# Nanobody design against the HTH CENPB-type domain of human TIGD7

A tryptophan set in a helix marks the binding site on the target, the HTH CENPB-type domain of human Tigger transposable element-derived protein 7. It shares this surface with a methionine, two phenylalanines and several charged residues.

Target sequence: KRKRTTGAKYGDVDDAVYMWYQQKRSAGVPVRGVELQAAAERFARCFGRTDFKASTGWLFRFRNRHAIGNRK

Starting nanobody: QVQLQESGGGLVQPGGSLRLSCAASGFEEDDNISYWVRQAPEKGLEWVSTIFRDGNPAYYKDSVKGRFTVSRDNAKNTLYLQMNSLKPEDAAQYYCARIKFEDDDTDFTAYRGQGTQVTVSS

Computed backbone of the complex, before any changes:
């Protein structure tokens, strides 16, 4: 059976981070990978998704899903 | 000042329906994410549903999918949760919540109401 490696289980967290990221980009506020991970963890806590972890693997998949380049 | 007021809870029999409402005030801009969570006695906070303003995607906990519908009326600044086919395991204090993005940094604030009780018993 398919492993739970898709983004579907935490789609609400994923979409929240992307919407927040788009707002920060449009406001000229820089957002790095560690800040993406921190935002995801905080959205998950707000939503009561206490089993979510914003790993480096999650960050990699998040950027690929939304076509986000890695900025330095 | 930001306020969220839930209403519409009550006592219903299994299989019944309730519609919860959440009236919001003090939210002008940056109100893009709304959600429902619930808490039964001696249990942790449990996610139920999330809805976004733009694109209007809605997400549901698997156990309520097909029975619950989240919606929002942006003109009335009100969030709704239509609950059909209610089961005893749905009994809980239901809270609405909203996220407000801060303007000039990477922070944001979550606001949550005081809740409305849903009781399901025969």
């Amino acid at each position: 059976k398919r492993k739970r490696t898709t983004g579907a289980k935490y789609g609400d967290v994923d979409d929240a981070v992307y919407m927040w990221y788009q707002q920060k980009r449009s406001a000229g506020v820089p957002v790095r990978g560690v800040e993406l991970q921190a935002a995801a963890e905080r959205f998950a806590r707000c939503f009561g998704r206490t089993d979510f972890k914003a790993s480096t693997g999650w960050l990699f998949r998040f950027r690929n899903r939304h076509a986000i380049g890695n900025r330095k | 000042q930001v306020q969220l007021q839930e209403s519409g809870g009550g006592l219903v029999q299994p299989g019944g329906s309730l519609r919860l409402s959440c009236a919001a005030s003090g939210f002008e801009e940056d109100d893009n994410i709304s959600y429902w969570v619930r808490q039964a006695p001696e249990k942790g906070l449990e996610w139920v549903s999330t809805i976004f303003r733009d694109g209007n995607p809605a997400y549901y906990k698997d156990s309520v999918k097909g029975r619950f519908t989240v919606s929002r009326d942006n003109a009335k600044n009100t969030l709704y949760l239509q609950m059909n086919s209610l089961k005893p395991e749905d009994a809980a204090q239901y809270y609405c919540a909203r996220i407000k993005f801060e303007d000039d940094d990477t922070d944001f604030t979550a606001y949550r109401g005081q809740g409305t009780q849903v009781t399901v018993s025969s």

All structures, and all judgments of whether binding rose, fell or held, were computed rather than measured. Numbering is sequential along each chain and follows no antibody scheme.

In the starting model, the binder's CDR3 lay against target Trp20 and Phe43 and formed a salt bridge to Arg42. CDR1 covered target Met19, Cys46 and Phe47, while CDR2 faced target Asp12 and Asp15.

Variant 1. Replacing binder Ile99 with Phe and Thr109 with Gln, both in CDR3, was predicted to leave the complex about as stable as before. The ring kept the contacts with target Phe43 and Cys46 and added Phe47, while Gln109 only grazed target Arg42. The extra contact brought no evident benefit, and the starting sequence remained the working design.

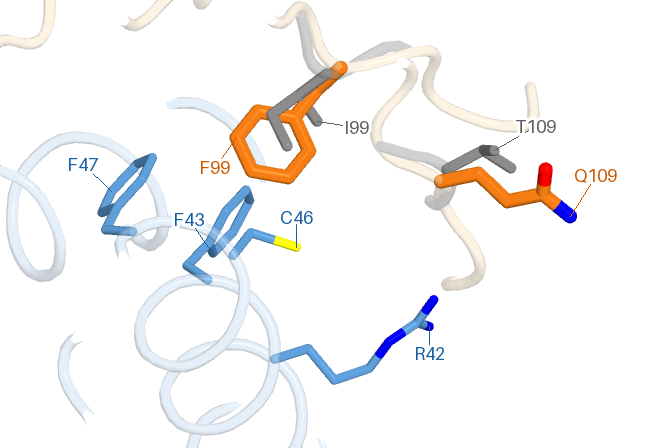
Ile99 to Phe and Thr109 to Gln beside target Arg42, Phe43, Cys46 and Phe47, with old side chains gray, new ones orange and target residues blue. These views use one predicted model apiece and draw its polar contacts as dashes; a bond that most other predictions lack is treated as absent in the text.

Variant 2. For the binder carrying Asp103 to Lys and Thr106 to Leu in CDR3, predicted association was favored over the working design. Thr106 had rested on target Trp20 alone. Leucine also reached target Lys24, Val29 and Glu35, and its backbone hydrogen-bonded to Trp20. Position 103 stayed peripheral, so fuller nonpolar packing at 106 was the likelier cause, although the charge reversal may have contributed. Both replacements were carried forward.

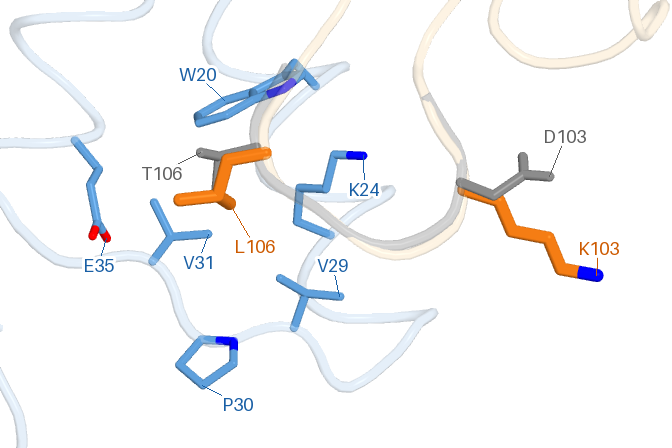
Thr106 to Leu and Asp103 to Lys near target Trp20, Lys24, Val29 and Glu35.

Variant 3. With Pro57 to Arg in CDR2 and Phe101 to Leu in CDR3, modelled binding was essentially unchanged. Arginine turned a glancing contact with target Asp15 into a salt bridge. The smaller leucine held target Trp20 and Gln23 but lost Met19 and Phe43. A gain may have offset a loss, and neither replacement was kept.

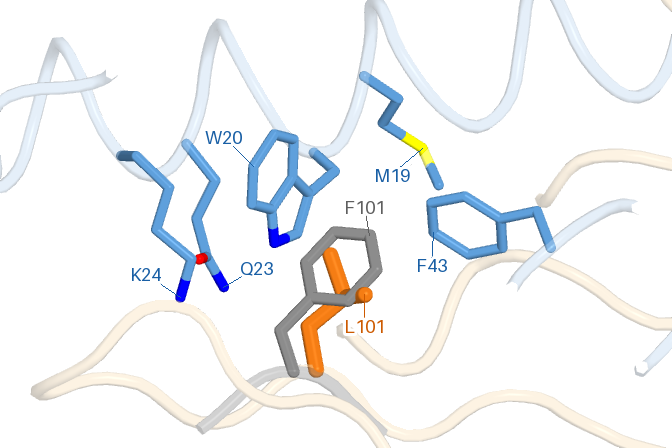
Phe101 to Leu among target Met19, Trp20, Gln23 and Phe43.

Variant 4. In the presence of Asn56 to Lys in CDR2 and Leu106 to Lys, predicted binding appeared diminished. Position 56 made no lasting contact before or after. Lys106 gained a salt bridge to target Glu35 and a hydrogen bond to the Pro30 backbone, but lost contact with target Lys24. The new bonds may not have repaid the cost of drawing a charge out of water. The pair was dropped.

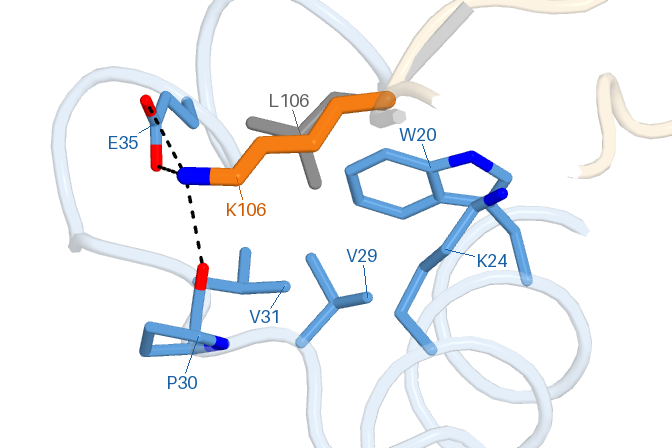
Leu106 to Lys with target Trp20, Lys24, Pro30 and Glu35.

Variant 5. Ile99 to Met with Asp107 to Gln, both in CDR3, tied with the working design in computed binding. Methionine lay against target Phe43 and Cys46 as isoleucine had. Glutamine exchanged the salt bridge to target Arg42 for a hydrogen bond, suggesting that a neutral polar partner could serve there. The working design stood.

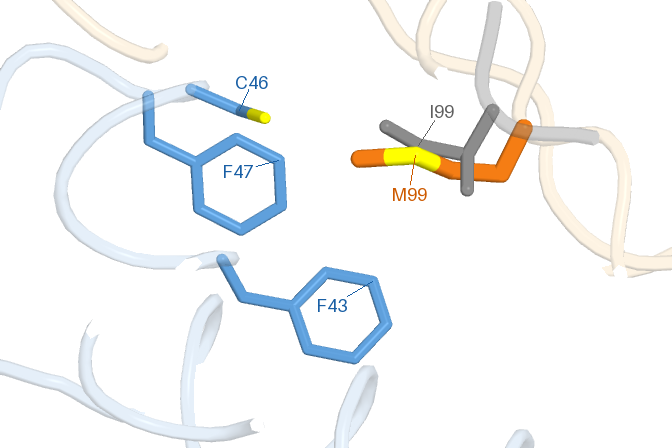
Ile99 to Met beside target Phe43, Cys46 and Phe47.

Variant 6. The predicted outcome of Asn32 to Ile in CDR1 and Phe52 to His in CDR2 was a complex of similar stability. Either residue at 32 only brushed target Met19. His52 kept target Asp15 and Met19, lost Ala16 and added a hydrogen bond to Asp15, plausibly an even trade of nonpolar for polar contact. Neither was adopted.

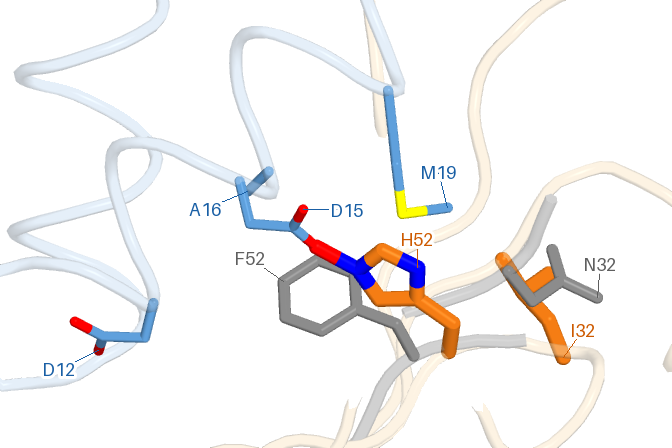
Phe52 to His and Asn32 to Ile near target Asp15, Ala16 and Met19.

Variant 7. For the binder carrying Tyr59 to His in CDR2 and Phe101 to Trp, modelled association was on par with the working design. Histidine retained a hydrogen bond to target Asp15 and traded one with the Gly11 backbone for one with Lys3. Tryptophan still covered target Met19, Trp20 and Phe43 and hydrogen-bonded to Gln23, although binder Leu106 lost its backbone bond to target Trp20. The larger ring seemed tolerated, but nothing was carried forward.

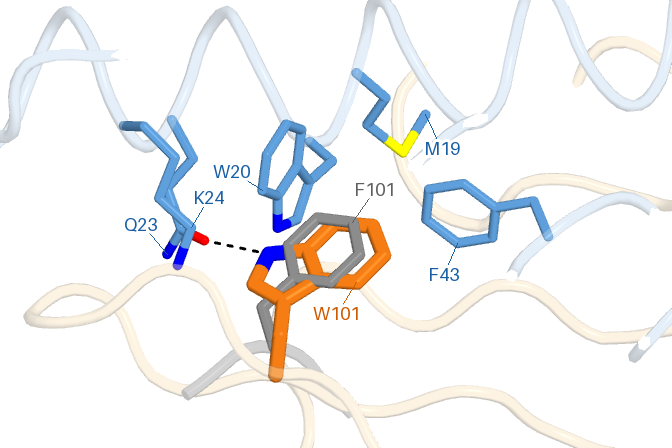
Phe101 to Trp among target Met19, Trp20, Gln23 and Phe43.

Variant 8. In predicted binding, the variant with Tyr59 to Asp and Lys103 to Gln was slightly improved. Aspartate gave up tyrosine's hydrogen bonds to target Gly11 and Asp15 and put a negative charge beside that same acid. Gln103 only skimmed target Gln23, Lys24, Ala27 and Val29. Binder Asp54 newly met target Met19, but the contacts did not readily explain the small gain. Both replacements entered the working design.

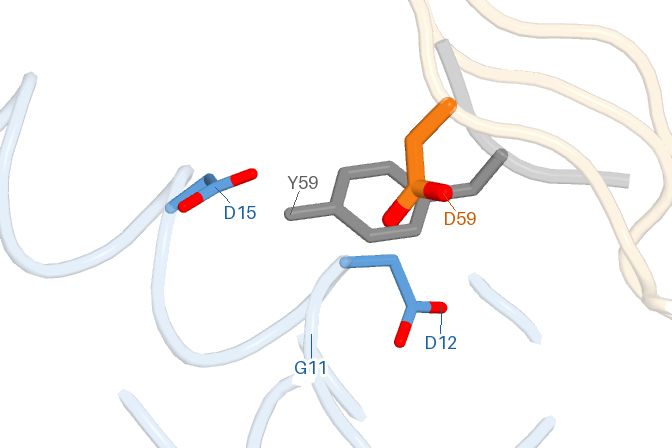
Tyr59 to Asp facing target Gly11, Asp12 and Asp15.

Variant 9. With Asp31 to His in CDR1 and Asn56 to Arg, computed binding appeared enhanced. Position 31 had no steady partner in either form. Asn56 had hardly reached target Met19, whereas arginine lay against it and hydrogen-bonded to target Gln22. A long aliphatic stem with a polar tip probably suited these neighbors, though its effect was not isolated. Both replacements were kept.

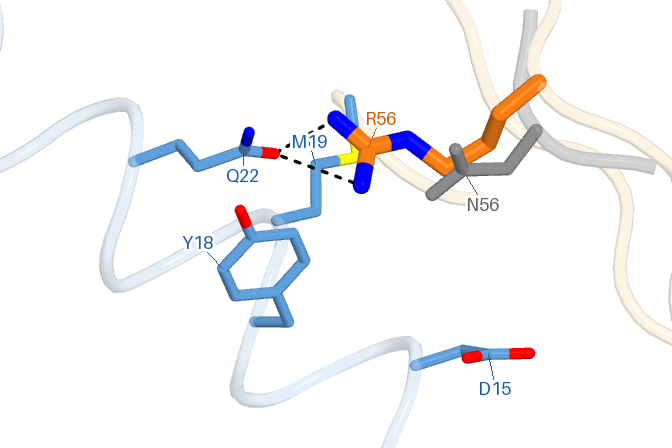
Asn56 to Arg near target Tyr18, Met19 and Gln22.

Variant 10. Comparing Phe101 to Tyr plus Phe108 to Asp, both in CDR3, with the working design gave the latter a large predicted advantage. The variant could not be placed reliably on the target, so its contacts were unknown. Both phenylalanines had touched target Phe43, and Phe108 also lay along target Arg42. Making this nonpolar cluster more polar was a plausible cause, and the pair was discarded.

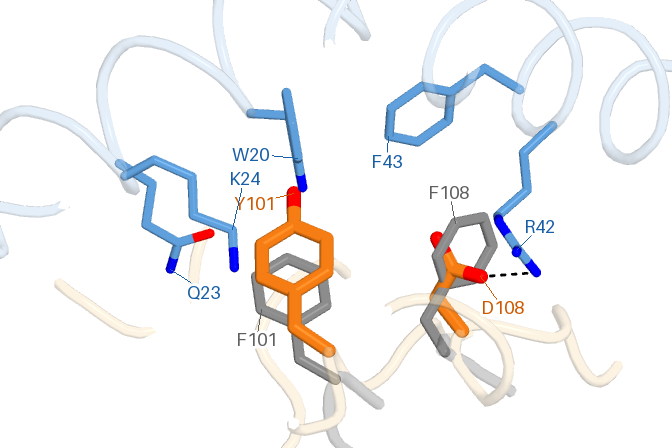
Phe101 to Tyr and Phe108 to Asp with target Trp20, Arg42 and Phe43, the old binder laid onto the new pose.

Variant 11. Asn32 to Gly with Arg56 to Gly was predicted to destabilize the complex. Both positions lost target Met19, and the hydrogen bond to target Gln22 disappeared. Binder Ile33 and Asp54 came away from the methionine too. Uncovering it, perhaps along with looser loops, could account for the decline. Neither glycine was kept.

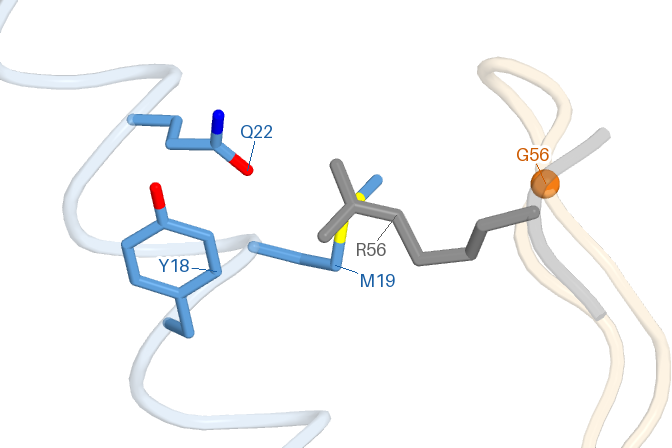
Arg56 to Gly beside target Tyr18, Met19 and Gln22.

Variant 12. For the binder carrying Tyr35 to Leu in CDR1 and Phe101 to Tyr, predicted association was strongly disfavored relative to the working design. Leu35 held target Phe47 but lost Cys46, and Tyr101 held target Trp20 and Gln23 but lost Met19 and Phe43. Leucine at 101 had shed the same contacts in variant 3 without a net penalty, so the added hydroxyl or the loss of the Tyr35 ring may have mattered more. Both were dropped.

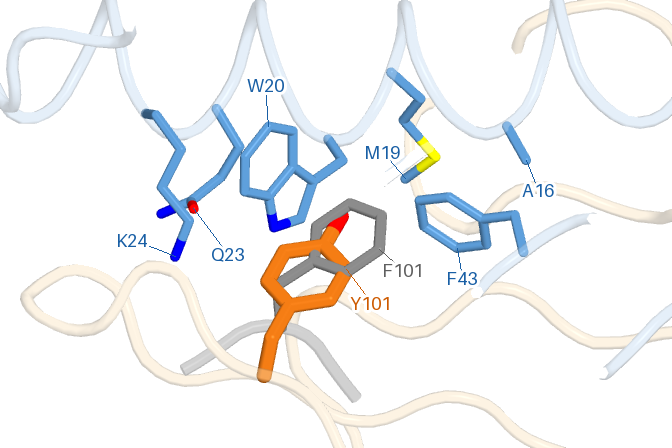
Phe101 to Tyr among target Met19, Trp20, Gln23 and Phe43.

Variant 13. With Asp54 to Tyr in CDR2 and Leu106 to Tyr, modelled binding was impaired. Position 54 loosened its contact with target Met19. Tyr106 extended to target Pro30 and Val31 but left Lys24, while binder Arg56 exchanged its bond to target Gln22 for a salt bridge with Asp15 and came near the like-charged target Arg4. The bulkier rings may have unsettled the fit, and the working design stood.

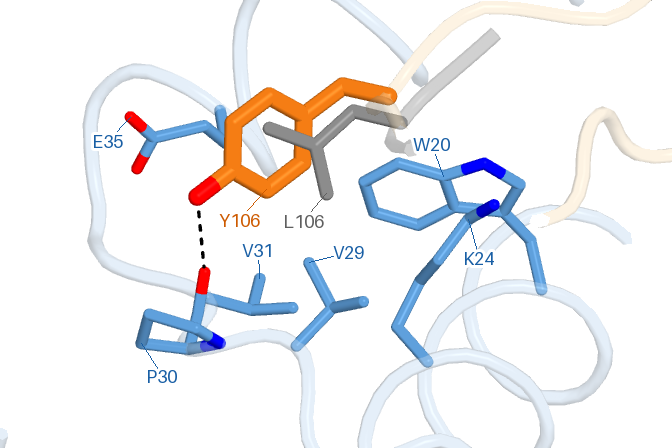
Leu106 to Tyr with target Trp20, Lys24, Pro30 and Val31.

Variant 14. In the presence of Ile99 to Tyr and Gln103 to Asn, predicted binding appeared greatly diminished. Tyr99 kept target Phe43 but traded Cys46 for Ala16 and Phe47, while position 103 remained marginal. The binder shifted, and its framework Trp47 lost a backbone hydrogen bond with target Phe47. Since phenylalanine had been tolerated at 99 in an earlier background, the hydroxyl was a reasonable suspect. The variant was set aside.

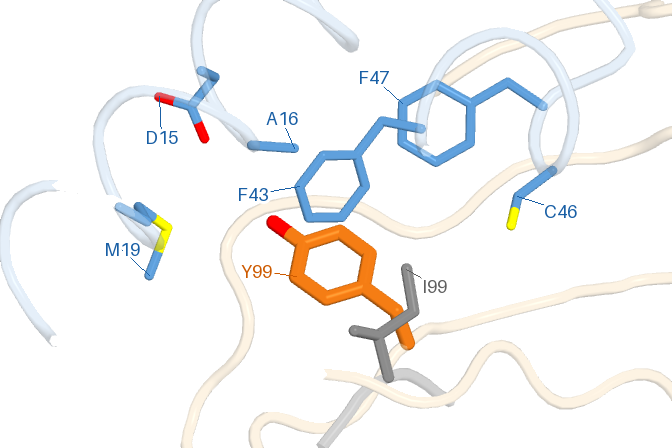
Ile99 to Tyr near target Ala16, Phe43, Cys46 and Phe47.

Variant 15. Between Phe52 to Arg plus Leu106 to Trp and the working design, computed binding favored the working design. Arg52 kept its neighbors and added a salt bridge to target Asp15, but binder Arg56 lost target Met19. Trp106, like lysine and tyrosine before it, bonded to the target's Pro30 backbone and gave up Lys24, again suggesting that leucine fitted better. Neither replacement was retained.

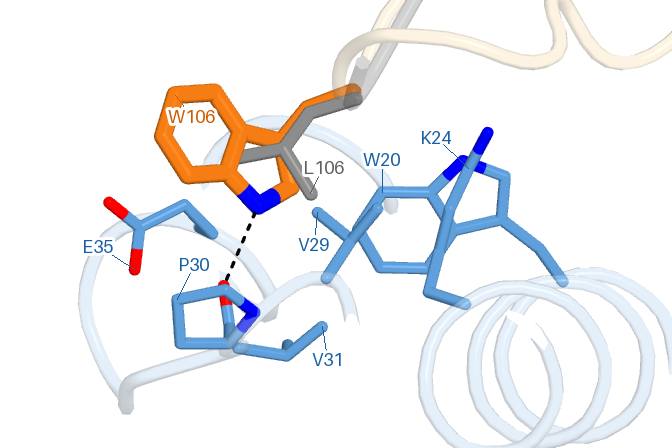
Leu106 to Trp with target Trp20, Lys24, Val29 and Pro30.

Variant 16. The predicted outcome of Asp59 to Phe and Asp107 to His was a less stable complex. Phe59 removed the like-charge pairing with target Asp15 and reached Gly11. His107, however, lost the salt bridge and scarcely met target Arg42. Glutamine had preserved a hydrogen bond there in variant 5, so leaving the arginine without this polar partner may have been the cost. The pair was not kept.

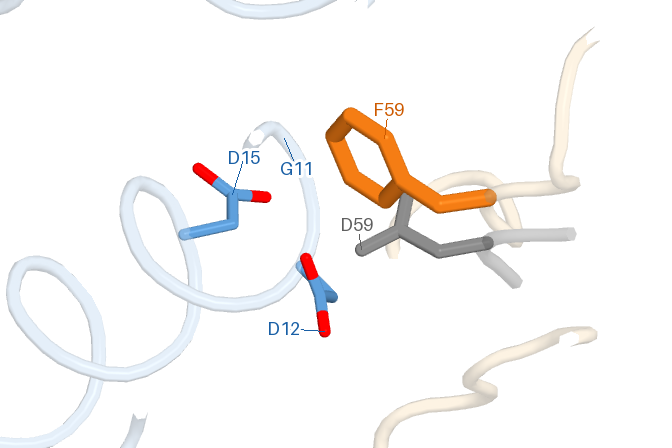
Asp59 to Phe facing target Gly11, Asp12 and Asp15.

The best design overall was variant 9, which differed from the start by Asp31 to His, Asn56 to Arg, Tyr59 to Asp, Asp103 to Gln and Thr106 to Leu. It was predicted to bind far better than the starting nanobody, and its interface was modelled with confidence.

Final sequence: QVQLQESGGGLVQPGGSLRLSCAASGFEEDHNISYWVRQAPEKGLEWVSTIFRDGRPADYKDSVKGRFTVSRDNAKNTLYLQMNSLKPEDAAQYYCARIKFEQDDLDFTAYRGQGTQVTVSS

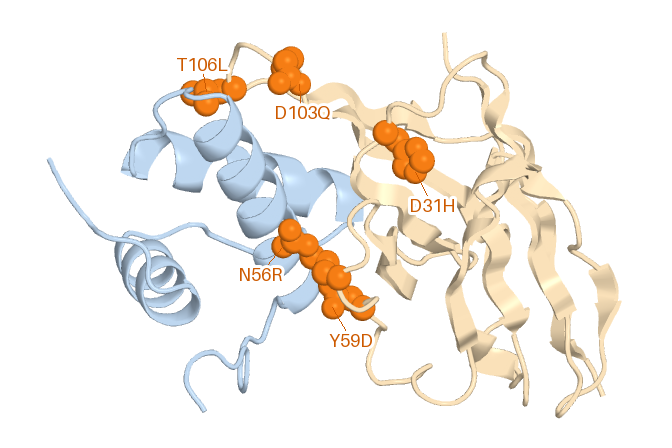
The final complex, with the target pale blue, the binder pale orange and side chains that differ from the start as orange spheres.

For this target, the predictions favored nonpolar cover over Trp20, Met19 and the patch formed by Phe43, Cys46 and Phe47. Replacements always came in pairs, so preferences at single positions remain inferences. In the binder, they pointed to leucine at 106, phenylalanine or tryptophan at 101, a nonpolar residue such as isoleucine, methionine or phenylalanine at 99, and retention of the rings of Tyr35 and Phe108. Framework Trp47 was never replaced, but its backbone bond to target Phe47 was lost in several variants predicted to bind less well.

Around that core, the predictions favored binder Arg56 across target Met19 and Gln22, and aspartate or glutamine at binder position 107 to engage target Arg42. They disfavored variants with tyrosine at 99 or 101, aspartate at 108, lysine or a large aromatic at 106, or glycines at 32 and 56. New salt bridges did not accompany better predicted binding, whereas the clearest gains came with closer packing around target Trp20 and Met19.